The target is the flagellar FliJ protein.

Target sequence: MNKAHAFQALMNLARHAAQKAGKELYLLANERQRAQAQLTLLHDYRLDYARRLQQAVQIGLPASSLKNFRQFITTLDAAISQQSHVVARQETQVREKRQYWQTGKRRLNAFEALETRARSRQRELENRSEQIANDETSARMHYMHNT

Starting binder: ARRDDRDRAEEVRRLYRSMRRLARRVARLLRQLARDAVGDDDDDDDDDDSSDRRDLRRSEADSAARILEALAKAFSSALRSIREVVREARRRRA

In silico complex, binder last:
Amino acid sequence: MNKAHAFQALMNLARHAAQKAGKELYLLANERQRAQAQLTLLHDYRLDYARRLQQAVQIGLPASSLKNFRQFITTLDAAISQQSHVVARQETQVREKRQYWQTGKRRLNAFEALETRARSRQRELENRSEQIANDETSARMHYMHNT
Amino acid sequence: ARRDDRDRAEEVRRLYRSMRRLARRVARLLRQLARDAVGDDDDDDDDDDSSDRRDLRRSEADSAARILEALAKAFSSALRSIREVVREARRRRA
């Protein structure tokens, strides 16, 4: 009785922890995907701006104007570098949360396997008790009939 | 020569307009990045090390804000340079 209640409490805690970790993993993965999409967009804007700078060179804008356009690209590259670091940090967070979630899921699976084995053992003991009782009844009836 | 100056001025104006549109898109994206760096603060209260994660996100937000300011400054300087080229082309025509 105490063992059954303690076991069920442990399984409920493990199930709750796994569910919470799974939700957190899902949200963190969505954050990472959004940050990656923003990084891709920064790369697209940088490419478009580089094309505009090429047009400025072809028009023959003064060197001082071209310097200002190159400064814009330098600042845009800083934004790309910063967002790359954000994405890398989030990738580490997703990997760590996934490992934590997998550990919790393995623990829950182990508890469920123990519960299944305990249930099977209890059924087996009940079947043996019934077979012994049936054998005893049959032996008594056979004995009474011959007596 | 005069026709070349007029054509060049029109090309510079077209470039100015395209650069302005691109800068608006970049500024919008950088504002989104700044908002994302500030982040959602509701779920951090339940976890350990929430102070450290809050400090990291604040540092990322400060970096995004500094980059946004630098980009706005660089863009304003670039636009000023374009306007000067157009003004110079008009003086040569006159």

Every complex described here is a computed model, so structures and binding outcomes alike are predictions rather than measurements.

Round 1 edits the binder with E11->A and L33->I, and predicted affinity is higher. Both sit in helix 1. A11 keeps the glutamate's contact with target I59, while I33 stays against target Q38 and Q83 and adds L42. Removing a charge beside a hydrophobic side chain could help, as could the extra nonpolar contact, but their effects can't be separated. This design becomes the template for further edits.

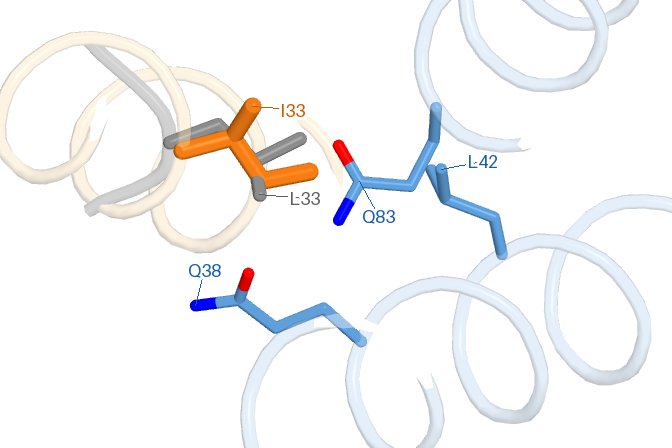
L33->I beside target Q38, L42 and Q83, with the old side chain gray, the new one orange and target residues blue. The close-ups each come from a single predicted structure, whose polar contacts are dashed; the text follows the consensus of the predictions, so the two can differ.

Round 2 tries L29->W and I82->Y, leaving predicted affinity about level and the template unchanged. The pose shifts, and W29 hydrogen-bonds to target Q38 and Q83 but gives up L41 and Y45. In helix 2, Y82 only grazes target F69, where isoleucine sat snugly. Gains and losses may cancel.

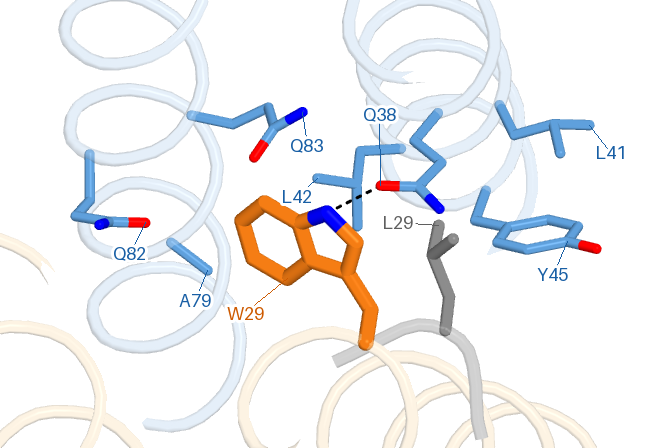
L29->W with target Q38, L41, L42, Y45, A79, Q82 and Q83.

Round 3 combines L22->A, A78->M and S81->D. The result is expected to bind about as well as the template and is set aside. A22 loses most of leucine's contact with target Y45, D48 and Y49, M78 still meets target F69, and D81 retains the hydrogen bond to target N68. A new salt bridge from binder R25 to target D48 may offset the lost packing.

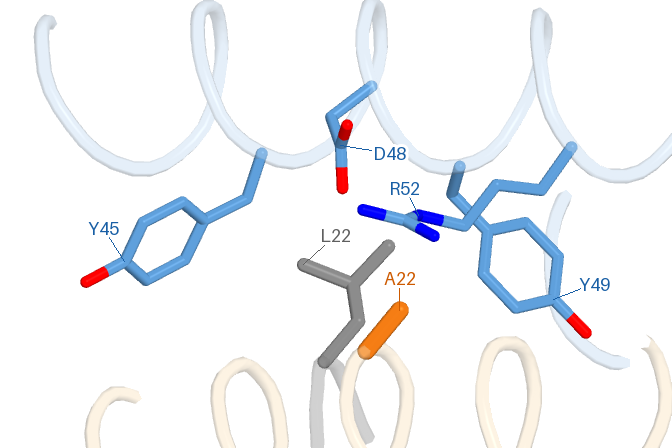
L22->A with target Y45, D48, Y49 and R52.

Round 4 brings Q32->M, E60->H and L71->Y, with no real change in predicted affinity, so the template stays. M32 loses the hydrogen bond to target Q38, H60 loses the salt bridge to target R89, and Y71 holds target F72 but not T75. Neither polar link looks essential.

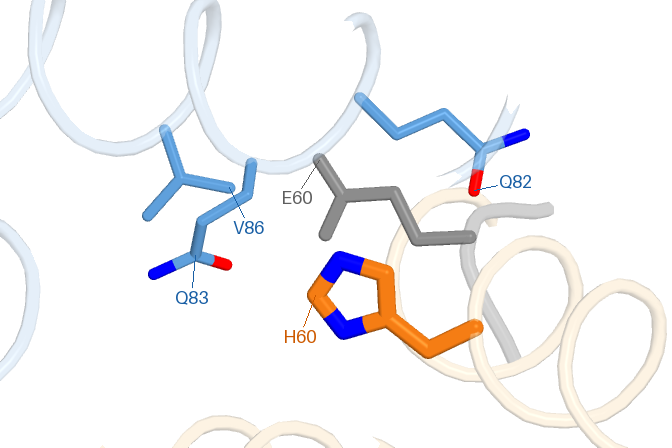
E60->H with target Q82, Q83 and V86, the old binder overlaid on the new pose.

In round 5, Q32->H and D40->N give much the same predicted affinity and aren't kept. H32 drops the hydrogen bond to target Q38. In the binder's loop, N40 replaces a like-charge encounter with target E31 by a hydrogen bond, possibly an even trade.

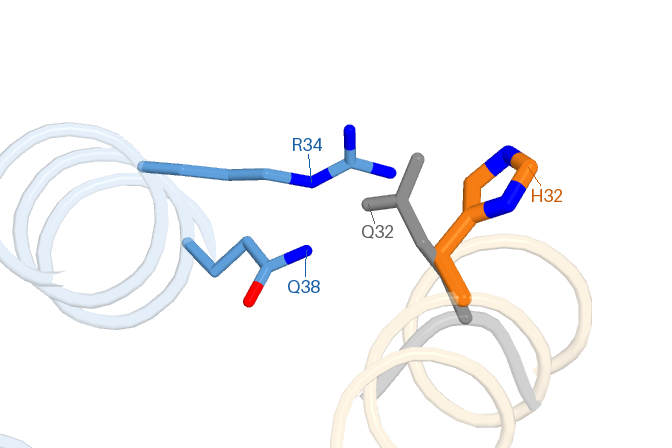
Q32->H with target R34 and Q38.

Round 6 makes V12->I, M19->R and R57->F, and the design is expected to be a weaker binder. M19 lies against target Y49, R52 and F69, whereas arginine reaches toward target N68, F69 and F72, hydrogen-bonding to N68. Putting a charge in this aromatic patch may be costly. I12 adds target I59 and F57 removes a like charge near target R89, but all three edits are dropped.

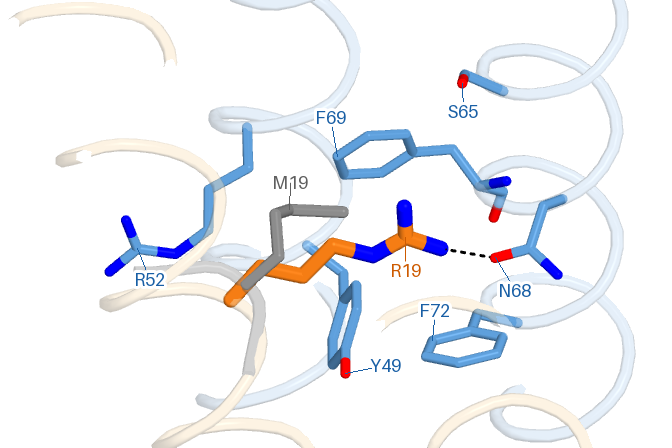
M19->R with target Y49, R52, S65, N68, F69 and F72.

Round 7 pairs L22->K with E60->Y. Predicted affinity is lower, and the template stands. K22 forms a salt bridge with target D48, but leaves Y45 and sits near the target's positive R52. Y60 exchanges the salt bridge to target R89 for hydrogen bonds to Q83. Either edit could be responsible, although losing that bridge is tolerated in round 4.

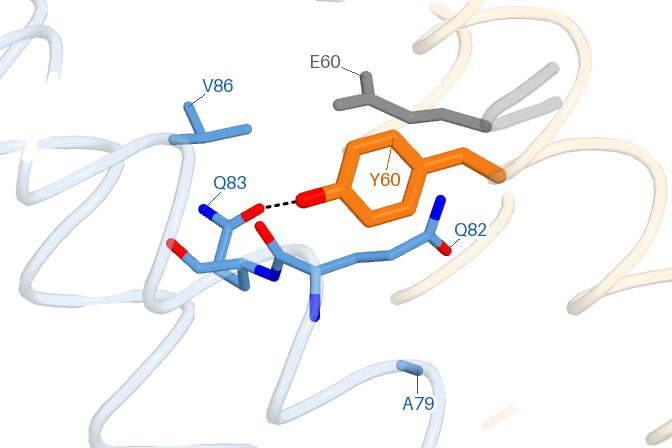
E60->Y with target A79, Q82, Q83 and V86, the old binder overlaid on the new pose.

Round 8 puts A64->M and S77->R into helix 2, and this is expected to be a stronger binder. A64 has no stable partner, while the longer methionine reaches target Q82. R77 stays against target N68 without serine's backbone hydrogen bond. The added packing is a plausible cause, though it isn't tested alone. Both edits join the template.

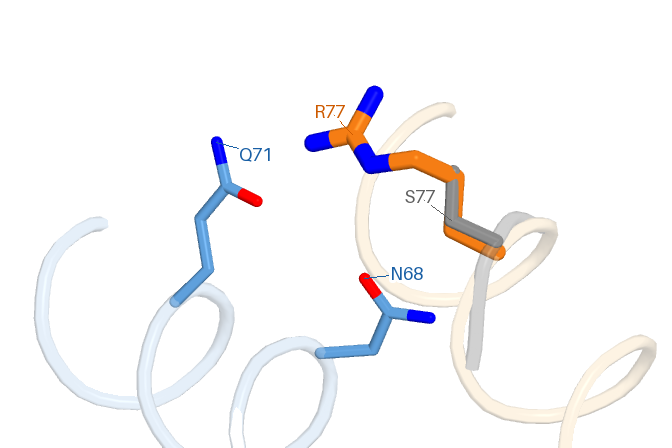
S77->R with target N68 and Q71.

Round 9 tests S18->D and R25->Y, and predicted affinity holds steady. D18 turns a hydrogen bond with target R52 into a salt bridge, and Y25 rests on target Y45 as arginine does. Salt bridges often gain little over contact with water, which may apply here. Neither edit is kept.

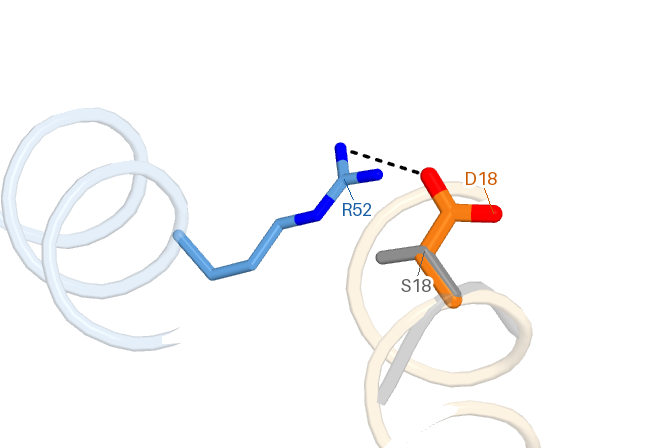
S18->D with target R52.

With A11->Y and I33->Q in round 10, predicted affinity is far lower, and the pair is discarded. Q33 hydrogen-bonds to target Q38 but abandons the packing against Q38, L42 and Q83. Y11 gains a hydrogen bond to target Q55, yet nearby binder L15 loses target A56 and I59, and binder L29 loses target Y45. The new polar bonds seem poor compensation for disrupted packing at both ends of helix 1.

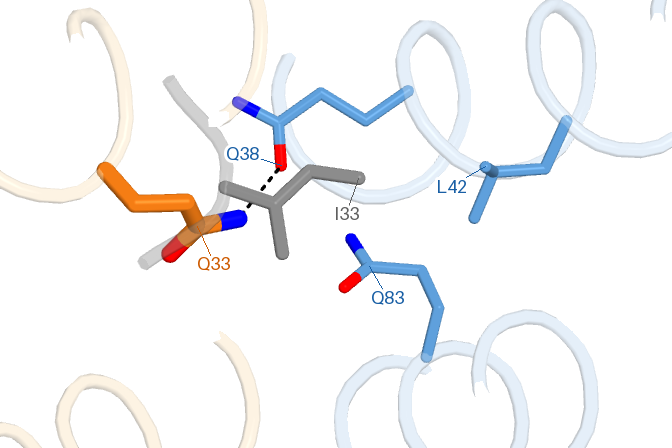
I33->Q with target Q38, L42 and Q83.

Round 11 introduces R8->W and L30->W, which are expected to leave binding about the same. W8 leans on target I59 instead of hydrogen-bonding to its backbone, and W30 loses leucine's contact with target A79. The added bulk brings no evident benefit, and the template is retained.

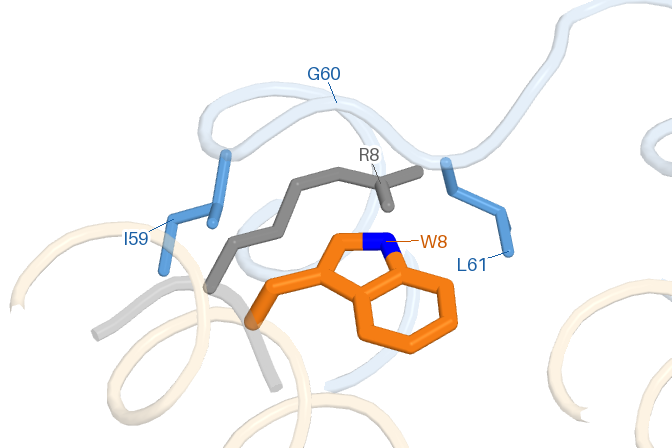
R8->W with target I59, G60 and L61.

Round 12 applies L71->I, R77->N and S81->L, giving what is expected to be a weaker binder. I71 keeps target T75 but loses F72, N77 hardly reaches target N68, and L81 cannot make serine's hydrogen bond to it. Binder A11 and L15 also slip off target I59. The damage may be cumulative, and nothing carries forward.

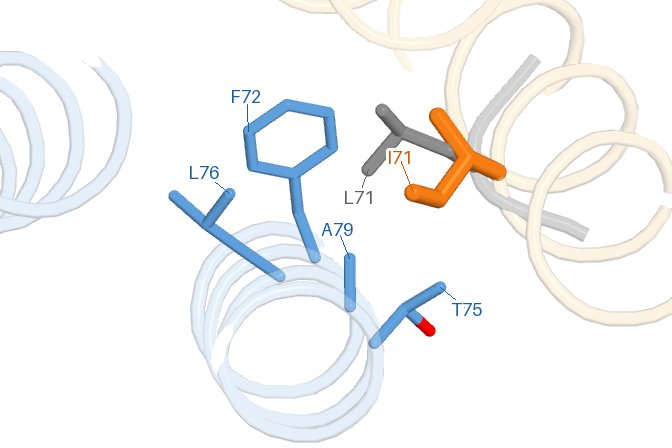
L71->I with target F72, T75, L76 and A79.

Round 13 uses L30->K and D36->G. Predicted affinity is essentially unchanged, so the template remains. K30 loses target A79, and G36 gives up both the salt bridge to target R34 and the hydrogen bond to Q38. These contacts near the end of helix 1 appear dispensable, though new ones, such as binder M64 on target A79, may compensate.

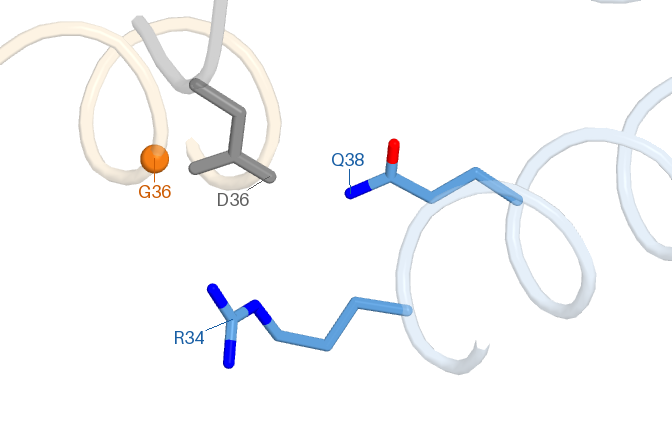
D36->G with target R34 and Q38.

In round 14, V12->M, L22->E and D36->Y yield lower predicted affinity and are rejected. E22 loses target Y45 and places a negative charge beside target D48. M12 fits more closely against target I59 and L61, while Y36 touches target R34 without aspartate's polar links. Since glycine at 36 is tolerated, repulsion at 22 is the likelier cause.

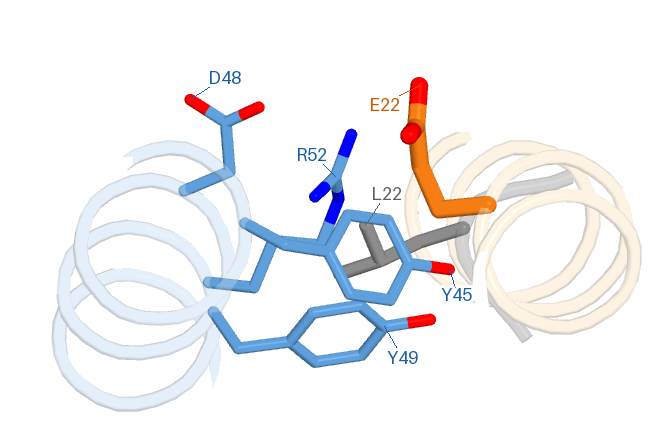
L22->E with target Y45, D48, Y49 and R52.

Round 15 makes R8->Y, L71->A and V85->E, and predicted affinity comes out higher. Y8 lies against target I59 in place of a hydrogen bond to its backbone, A71 largely withdraws from target F72 and T75, and E85 keeps valine's contacts with target L61 and P62. Binder S81 switches its hydrogen bond from target N68 to S65. These contacts don't readily explain the gain. All three edits enter the template.

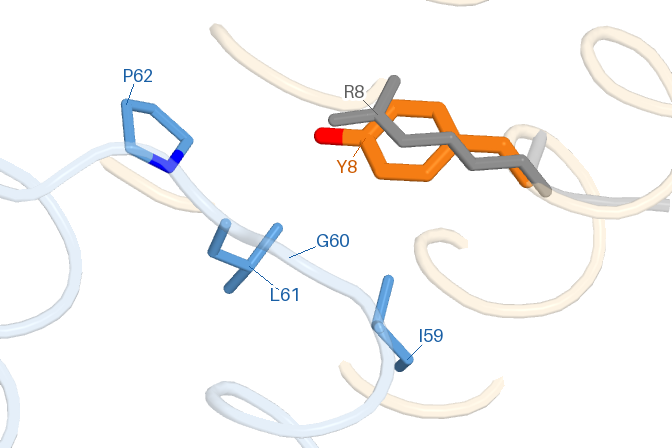
R8->Y with target I59, G60, L61 and P62.

After Q32->V, A78->Y and E85->D in round 16, the design is expected to be a weaker binder and isn't adopted. Binder position 32 remains marginal. Y78 spreads from target N68 onto F69 and F72, perhaps displacing binder F75, which loses target F72. The shorter D85 hydrogen-bonds to target S65 but leaves L61 and P62.

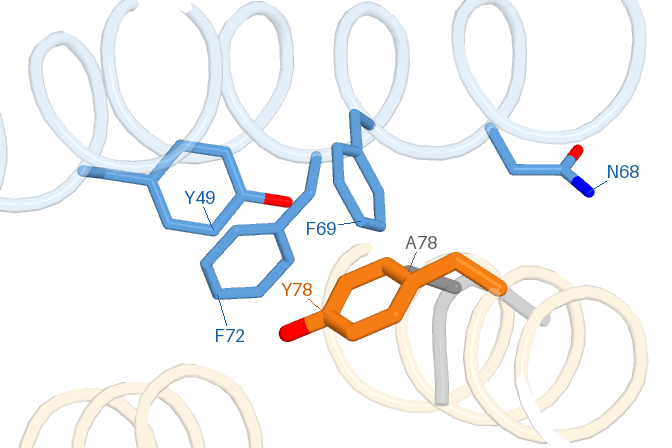
A78->Y with target Y49, N68, F69 and F72.

Round 17 tries V26->I and D40->A, and predicted affinity is about equal to that of the template, which stays. I26 adds target L76 to Y45 and F72, while A40 only brushes target E31. Binder E60 loses its packing against target R89, possibly offsetting the addition.

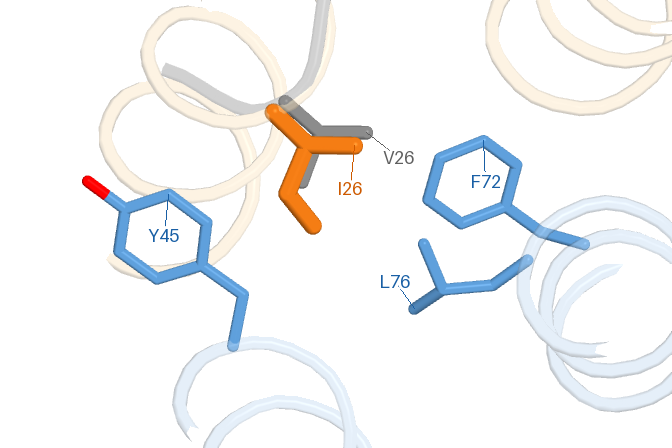
V26->I with target Y45, F72 and L76.

The best design overall is the round 15 template, with far higher predicted affinity than the start. It carries R8->Y, E11->A, L33->I, A64->M, L71->A, S77->R and V85->E.

Final binder: ARRDDRDYAEAVRRLYRSMRRLARRVARLLRQIARDAVGDDDDDDDDDDSSDRRDLRRSEADSMARILEAAAKAFSRALRSIREEVREARRRRA

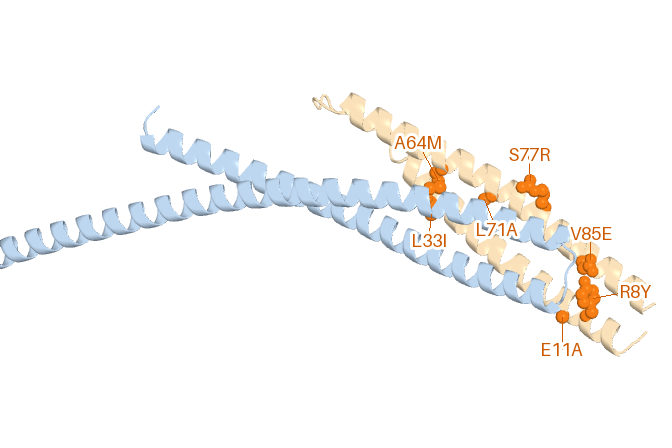
The final complex, with the target pale blue, the binder pale orange and side chains that differ from the start as orange spheres.

Against FliJ, the predictions favor a mostly nonpolar face along both binder helices, with the caveat that no edit is tested alone. On helix 1, that means Y8, a small A11 and L15 around target I59, then M19, L22 and V26 along the target's aromatic Y45, Y49, F69 and F72, and aliphatic L29 and I33 at target L42. On helix 2, they favor M64 and I67 at target Q82, F75 and I82 on the target's phenylalanines, and small residues at 71 and 78. Binder position 81 suits a hydrogen-bonding side chain, and 85 one that stays against target L61 and P62.

The modelled results argue against charges at binder positions 19 and 22, a bulky 11 combined with a polar 33, and tyrosine at 78 combined with aspartate at 85. Peripheral salt bridges seem to matter less, and trading established packing for a new hydrogen bond is generally not predicted to pay.